Side-chain replacements in a nanobody against a MurR/RpiR family regulator

The target is a MurR/RpiR family transcriptional regulator from Caldifermentibacillus hisashii, possibly a single domain of it.

Target sequence: MQFQERIQKYEYKLNDTDDQIIEYIINHKQEITNISIQTLASRLYTVPNTIVRLSKKLGYDGFSHLKNSLKDELVNREIPVENSTYSIIKKHLN

Starting nanobody, numbered sequentially along the chain: EVQLVESGGGVVQPGGSLRLSCVASRINFRSYMFAWYRQTPGNQRDWLATIFRRRSANYADSVKGRFTVSRDNAKNTVYLQMNSLRPEDTALYYCRDNLNEYWGQGTLVTVSS

A model of the two together, with the target as the first chain:
Amino acid sequence: MQFQERIQKYEYKLNDTDDQIIEYIINHKQEITNISIQTLASRLYTVPNTIVRLSKKLGYDGFSHLKNSLKDELVNREIPVENSTYSIIKKHLN
Amino acid sequence: EVQLVESGGGVVQPGGSLRLSCVASRINFRSYMFAWYRQTPGNQRDWLATIFRRRSANYADSVKGRFTVSRDNAKNTVYLQMNSLRPEDTALYYCRDNLNEYWGQGTLVTVSS
């Protein structure tokens, strides 16, 4: 199940704090796959347990599962280099 | 199929205001977050603002205090109110849903005397 599908499926469990973490993840997908939960929590001005709770609300076993699942989604993408590089992937993942 | 259609762009003098609209179709609008971006020629798209499902919002520092994002769930529409416009705000403005799958065609804003 992809990250976006999980957000829609489990939206009834999500609070405003969860939504802010999700927004950060959406805008930094590639960065997220390469950083620790401590680094992510620091950037979001929160603690790792908040990120673990969100991951479990989305049906993951924890942040490591979320991170690995997200990494697999990025690897399986096919995007034309020209416009997609400009418009979507580079901007949100850098 | 999801479509996002931006509108409300135009030519405005420095210090002026514009209100952009983004109409979303064929999605469960209430369960989505939306974001506004802008792009100048030869540059990457810059994030400006996000409107959350419960109507709270985050803003980029460059537009905080000048731009306001809002949503009308009954009309499946996201708005960007732009005040105190500057020449550097000249760009093609896009809205996007939280799934990062769909972009609109954009609406052009030109700030020039």

All structures and outcomes here are computed predictions, not measurements.

With Ser31Val and Met33Val in the nanobody's CDR1, the predicted association with the target deteriorates. Neither this variant nor the starting design can be placed reliably on the target, so contacts offer no explanation. The starting design remains the current lead.

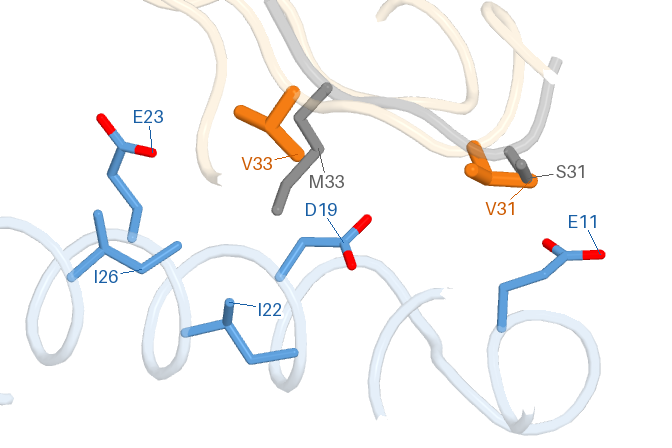
Ser31Val and Met33Val with target Glu11, Asp19 and Glu23, showing old side chains in gray, new ones in orange and target residues in blue. These views use one predicted model apiece and draw its polar contacts as dashes; the description keeps to bonds found in a majority of the models.

Once Tyr32Pro in CDR1 and Leu99Ile in CDR3 are made, the binder is expected to grip about as tightly as the current lead. A pose emerges, with Pro32 against target Ile7 and Ile99 against target Gln4, Ile7 and Ile26. These largely nonpolar contacts bring no clear advantage, and neither replacement is kept.

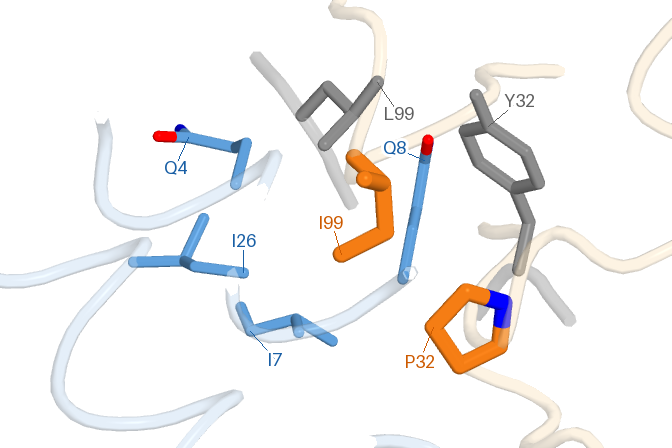
Tyr32Pro and Leu99Ile with target Gln4, Ile7 and Ile26.

For the binder carrying Met33Lys in CDR1 and Asn58Thr in CDR2, the modelled association is disfavored relative to the current lead. The pose is too uncertain to show what the added charge or the threonine does.

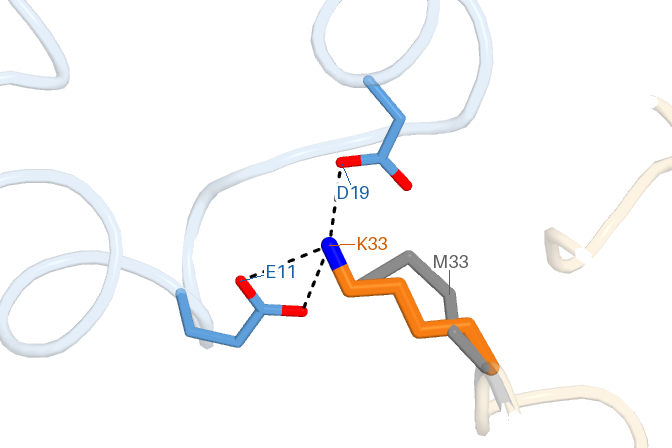
Met33Lys with target Glu11 and Asp19, the old binder laid onto the new pose.

With Arg54Thr in CDR2, predicted binding weakens. Losing a positive charge could matter against this target's acidic residues, but no dependable pose supports that inference.

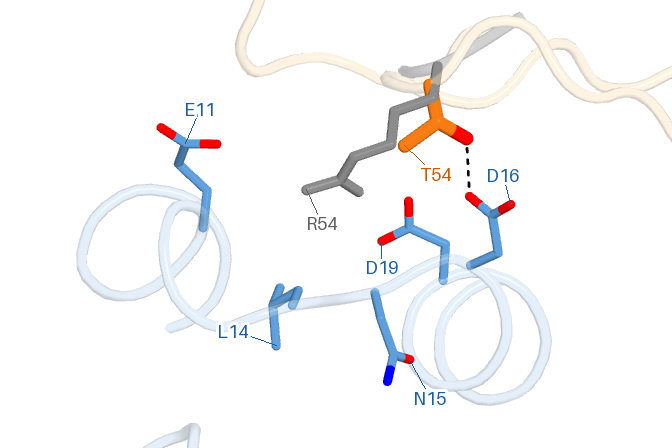
Arg54Thr with target Glu11, Leu14 and Asp16.

Once Asn100Arg is made in CDR3, the computed grip roughly matches that of the current lead. The long, charged side chain only grazes target Gln4, and it is not retained.

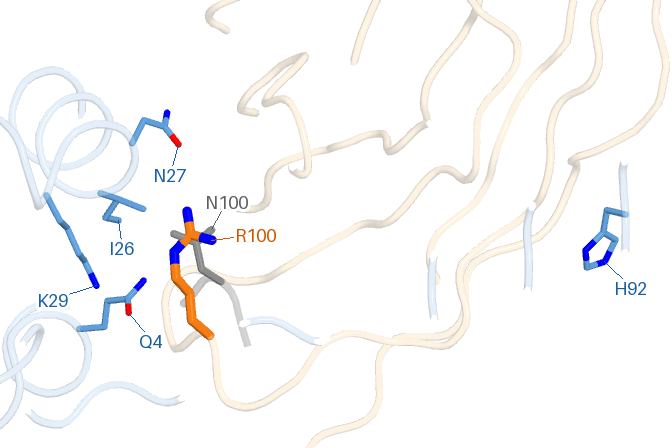
Asn100Arg with target Gln4, Ile26 and Asn27.

For the binder carrying Arg54Phe and Asn58Gln in CDR2, the predicted association is less favorable. Arginine is again removed, but the placement is unresolved and either replacement could be responsible.

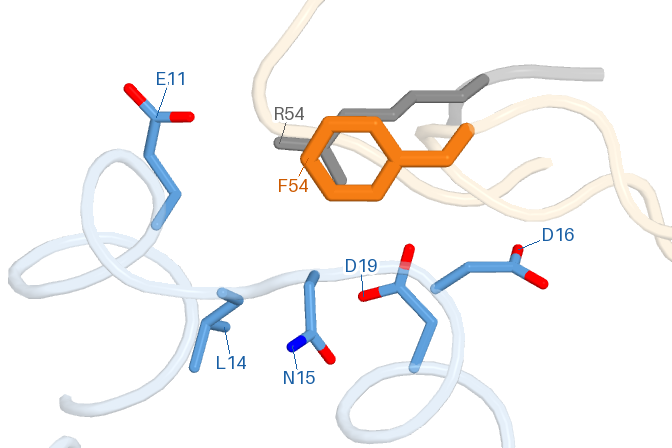
Arg54Phe with target Glu11, Leu14 and Asp16.

With Ser31Thr and Asn100Tyr, the modelled association improves greatly. A credible pose appears, in which Thr31 rests against target Glu11, while Tyr100 packs against target Gln4 and hydrogen-bonds to Gln8. A broad ring with a polar tip plausibly suits these helical glutamines, although the two replacements share the credit. This variant becomes the current lead.

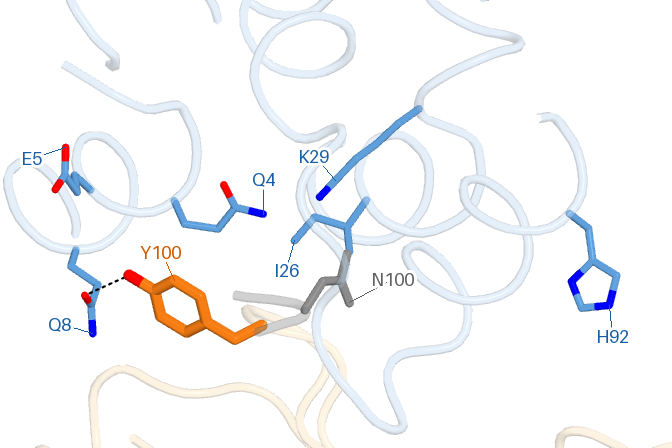
Asn100Tyr with target Gln4, Glu5 and Gln8.

Once Arg96Ser is made in CDR3, the binder is predicted to grip far more loosely. Arg96 hydrogen-bonds to target Asn27 in the current lead, whereas the variant has no reliable pose. Serine is probably too short to supply that bond.

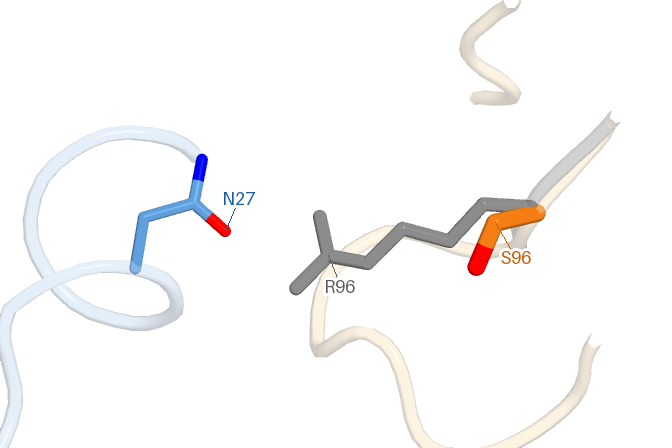
Arg96Ser with target Asn27, the variant laid onto the earlier design's pose.

For the binder carrying Thr31Asn and CDR2's Phe52Asn, the computed association is strongly disfavored. Thr31 lies against target Glu11, and Phe52 covers target Asp19, Gln20 and Glu23. With both replaced, the pose becomes uncertain, perhaps because asparagine cannot cover the same surface as the ring.

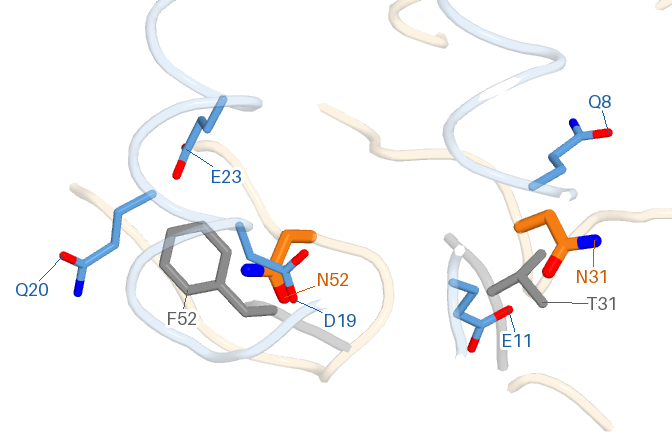
Thr31Asn and Phe52Asn with target Glu11, Asp19, Gln20 and Glu23.

With Phe52Tyr, the predicted association improves. The ring still covers target Asp19, Gln20 and Glu23, now also reaches Asp16, and hydrogen-bonds to Glu23. Nearby, the binder's Arg54 backbone and Ser56 backbone and side chain gain hydrogen bonds to target Asp16. The added hydroxyl seems to suit this acidic patch and help seat CDR2. Tyr52 joins the current lead.

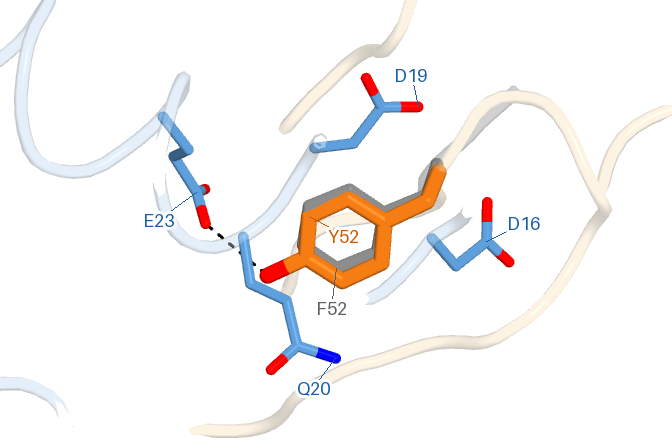
Phe52Tyr with target Asp16, Asp19, Gln20 and Glu23.

Once Ser56Asn and Tyr100His are made, the expected grip is much looser. Ser56's hydrogen bonds and packing with target Asp16 give way to glancing contact with Asp16 and Gln20, and the smaller His100 only brushes target Gln4 and Gln8. The pose shifts, and binder Tyr52 and Arg54 also lose contacts with Asp16. Both patches suffer, so the blame cannot be divided.

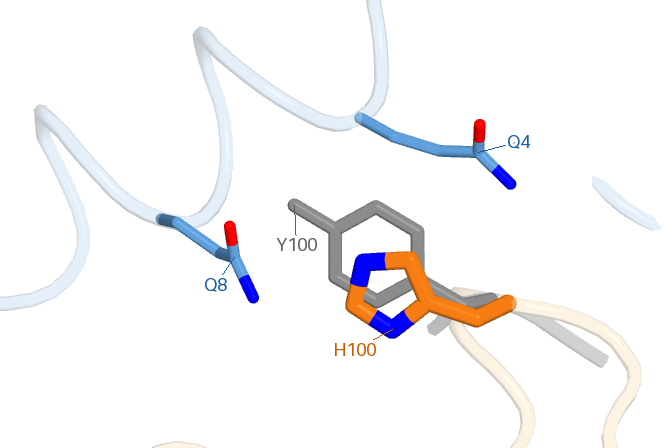
Tyr100His with target Gln4 and Gln8, the old binder laid onto the new pose.

For the binder carrying Tyr32Thr and Tyr52Lys, the modelled association is far less favorable. No trustworthy pose remains. Tyr32 only skims target Gln8, while Tyr52 covers the acidic patch, so losing the latter is the likelier cause. A complementary charge may be a poor substitute for a ring there.

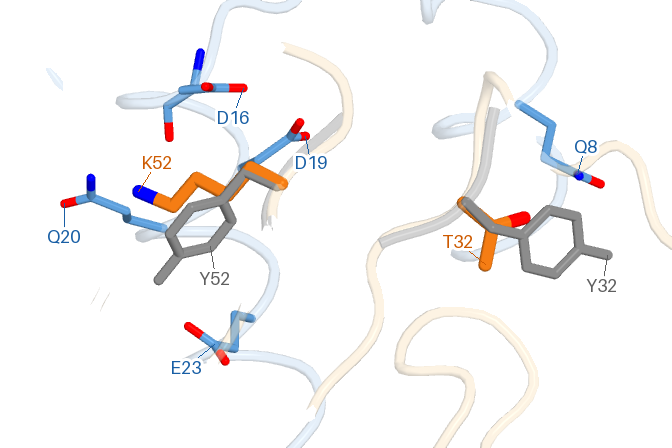
Tyr32Thr and Tyr52Lys with target Gln8, Asp19 and Glu23, the variant laid onto the earlier design's pose.

With Asn98Glu and Glu101Gln in CDR3, predicted binding strengthens. Position 98 trades a hydrogen bond to target Glu23 for packing against it, bringing like charges close. Position 101 stays against target Ile26 and exchanges a salt bridge with Lys29 for a hydrogen bond to Asn27.

Elsewhere, the backbones of binder Arg53 and Arg55 gain hydrogen bonds to target Asp16, while binder Thr31 and Leu99 stop packing against target Glu11 and Gln4, respectively. Better seating of CDR2 may outweigh the repulsion, but neither replacement is tested alone. Both enter the current lead.

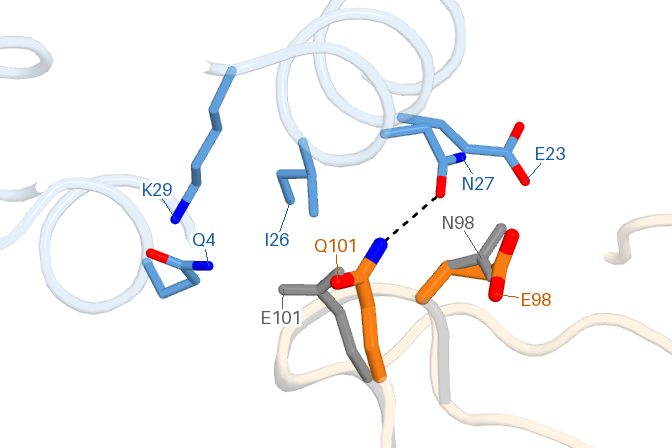
Asn98Glu and Glu101Gln with target Glu23, Ile26, Asn27 and Lys29.

Once Met33Tyr and Tyr52Ala are made, the computed grip loosens sharply. Tyr33 preserves methionine's packing against target Asp19 and Ile22 and adds a hydrogen bond to Asp19, but Ala52 reaches only Asp19. In the shifted pose, binder Arg53 gains a salt bridge with target Glu11, yet both it and Arg54 lose their backbone bonds to Asp16. The missing ring at 52 is again a plausible cause.

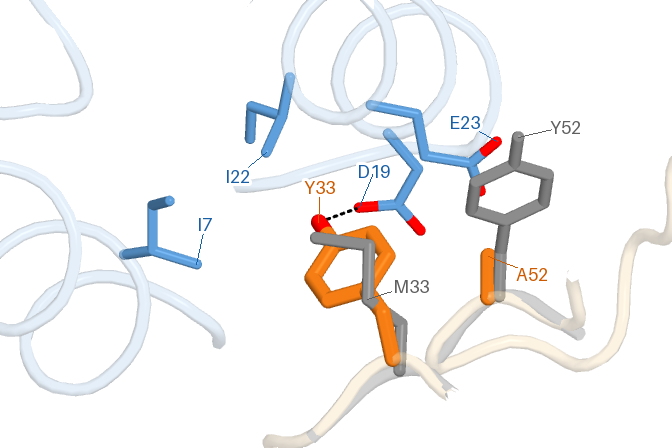
Met33Tyr and Tyr52Ala with target Asp19, Ile22 and Glu23, the old binder laid onto the new pose.

For the binder carrying Arg54Lys and Leu99Ile, the predicted association is on par with the current lead. Lys54 keeps the backbone bond to target Asp16 but loses arginine's salt bridge with Glu11 and its bonds to the Glu11 and Leu14 backbones. Ile99 still hydrogen-bonds through its backbone to target Gln4, and packs there instead of against Ile7 and Gln8. The pose shifts, and new contacts, including binder Arg53's bond to target Gln8, may offset the losses. The current lead stands.

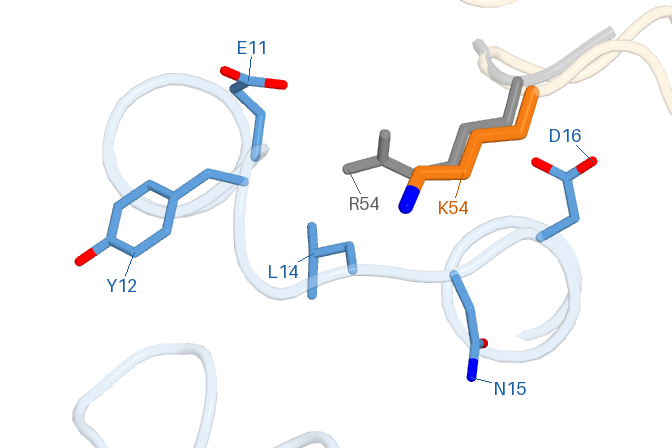
Arg54Lys with target Glu11, Leu14 and Asp16.

With Thr31Asn alone, the modelled association holds. Thr31's hydrogen bond to target Gln8 yields to light contact with Gln8 and Glu11, while a shift in pose lets binder Leu99 pack against target Gln4. This tolerance points to Phe52Asn as the likelier culprit in the earlier pair, though the background differs. Thr31 stays.

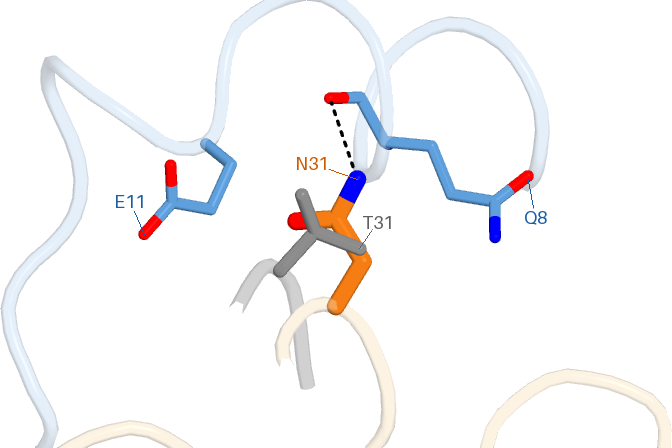
Thr31Asn with target Gln8 and Glu11.

Once Glu98Tyr is made, the binder is expected to grip far more loosely. Tyrosine removes the like-charge pairing with target Glu23 and hydrogen-bonds to Glu23 and Asn27. However, binder Arg53 loses its bonds to the target's Ile7 backbone and Asp16, along with its packing against Glu11. The bulky ring may disturb CDR2's fit, so a local gain can cost more elsewhere.

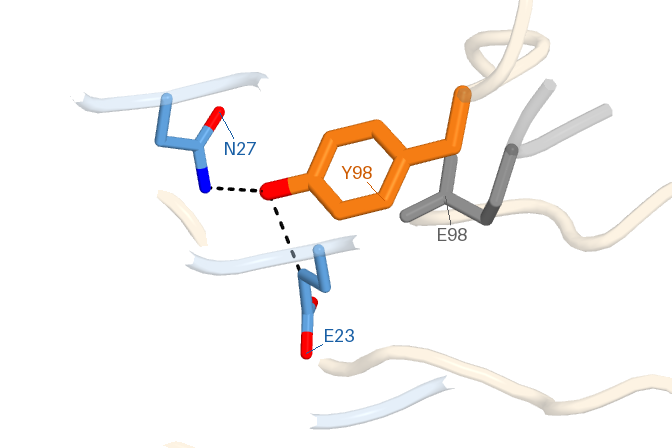
Glu98Tyr with target Glu23 and Asn27.

The best design overall carries Ser31Thr, Phe52Tyr, Asn98Glu, Asn100Tyr and Glu101Gln. It has a confidently modelled interface and far better predicted binding than the start.

Final sequence: EVQLVESGGGVVQPGGSLRLSCVASRINFRTYMFAWYRQTPGNQRDWLATIYRRRSANYADSVKGRFTVSRDNAKNTVYLQMNSLRPEDTALYYCRDELYQYWGQGTLVTVSS

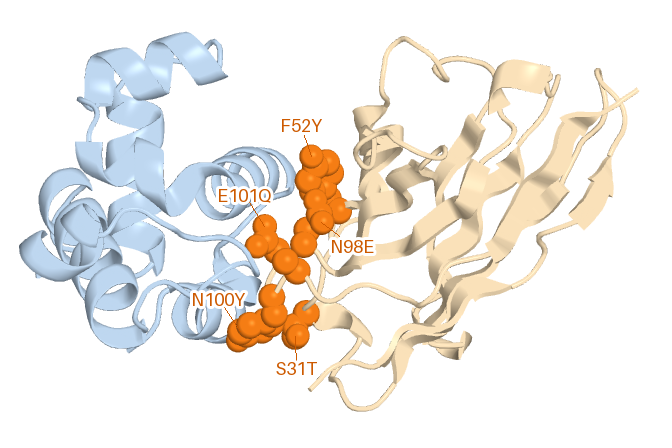
The final complex, with the target pale blue, the binder pale orange and side chains that differ from the start as orange spheres.

The predictions favor a binder that covers the target's acidic patch with an aromatic ring at position 52, preferably tyrosine bonded to target Glu23. Binder residues 53 to 56 hold target Asp16 through backbone hydrogen bonds and the small hydroxyl side chain of Ser56, while Arg53 and Arg54 pair with target Asp19 and Glu11, respectively. In CDR3, the models favor Tyr100 against target Gln4 and Gln8, a long hydrogen-bond donor at 96 for target Asn27, and Glu98 together with Gln101. Nonpolar Met33 and Leu99 cover target Ile22 and Ile7, and position 31 appears more tolerant.

The predictions argue against shortening Arg96, placing a bulky ring at 98 or removing the ring at 52, although that removal is only seen alongside other replacements. They also disfavor changing Ser56 and Tyr100 together, and gaining local hydrogen bonds at the expense of CDR2's hold on target Asp16.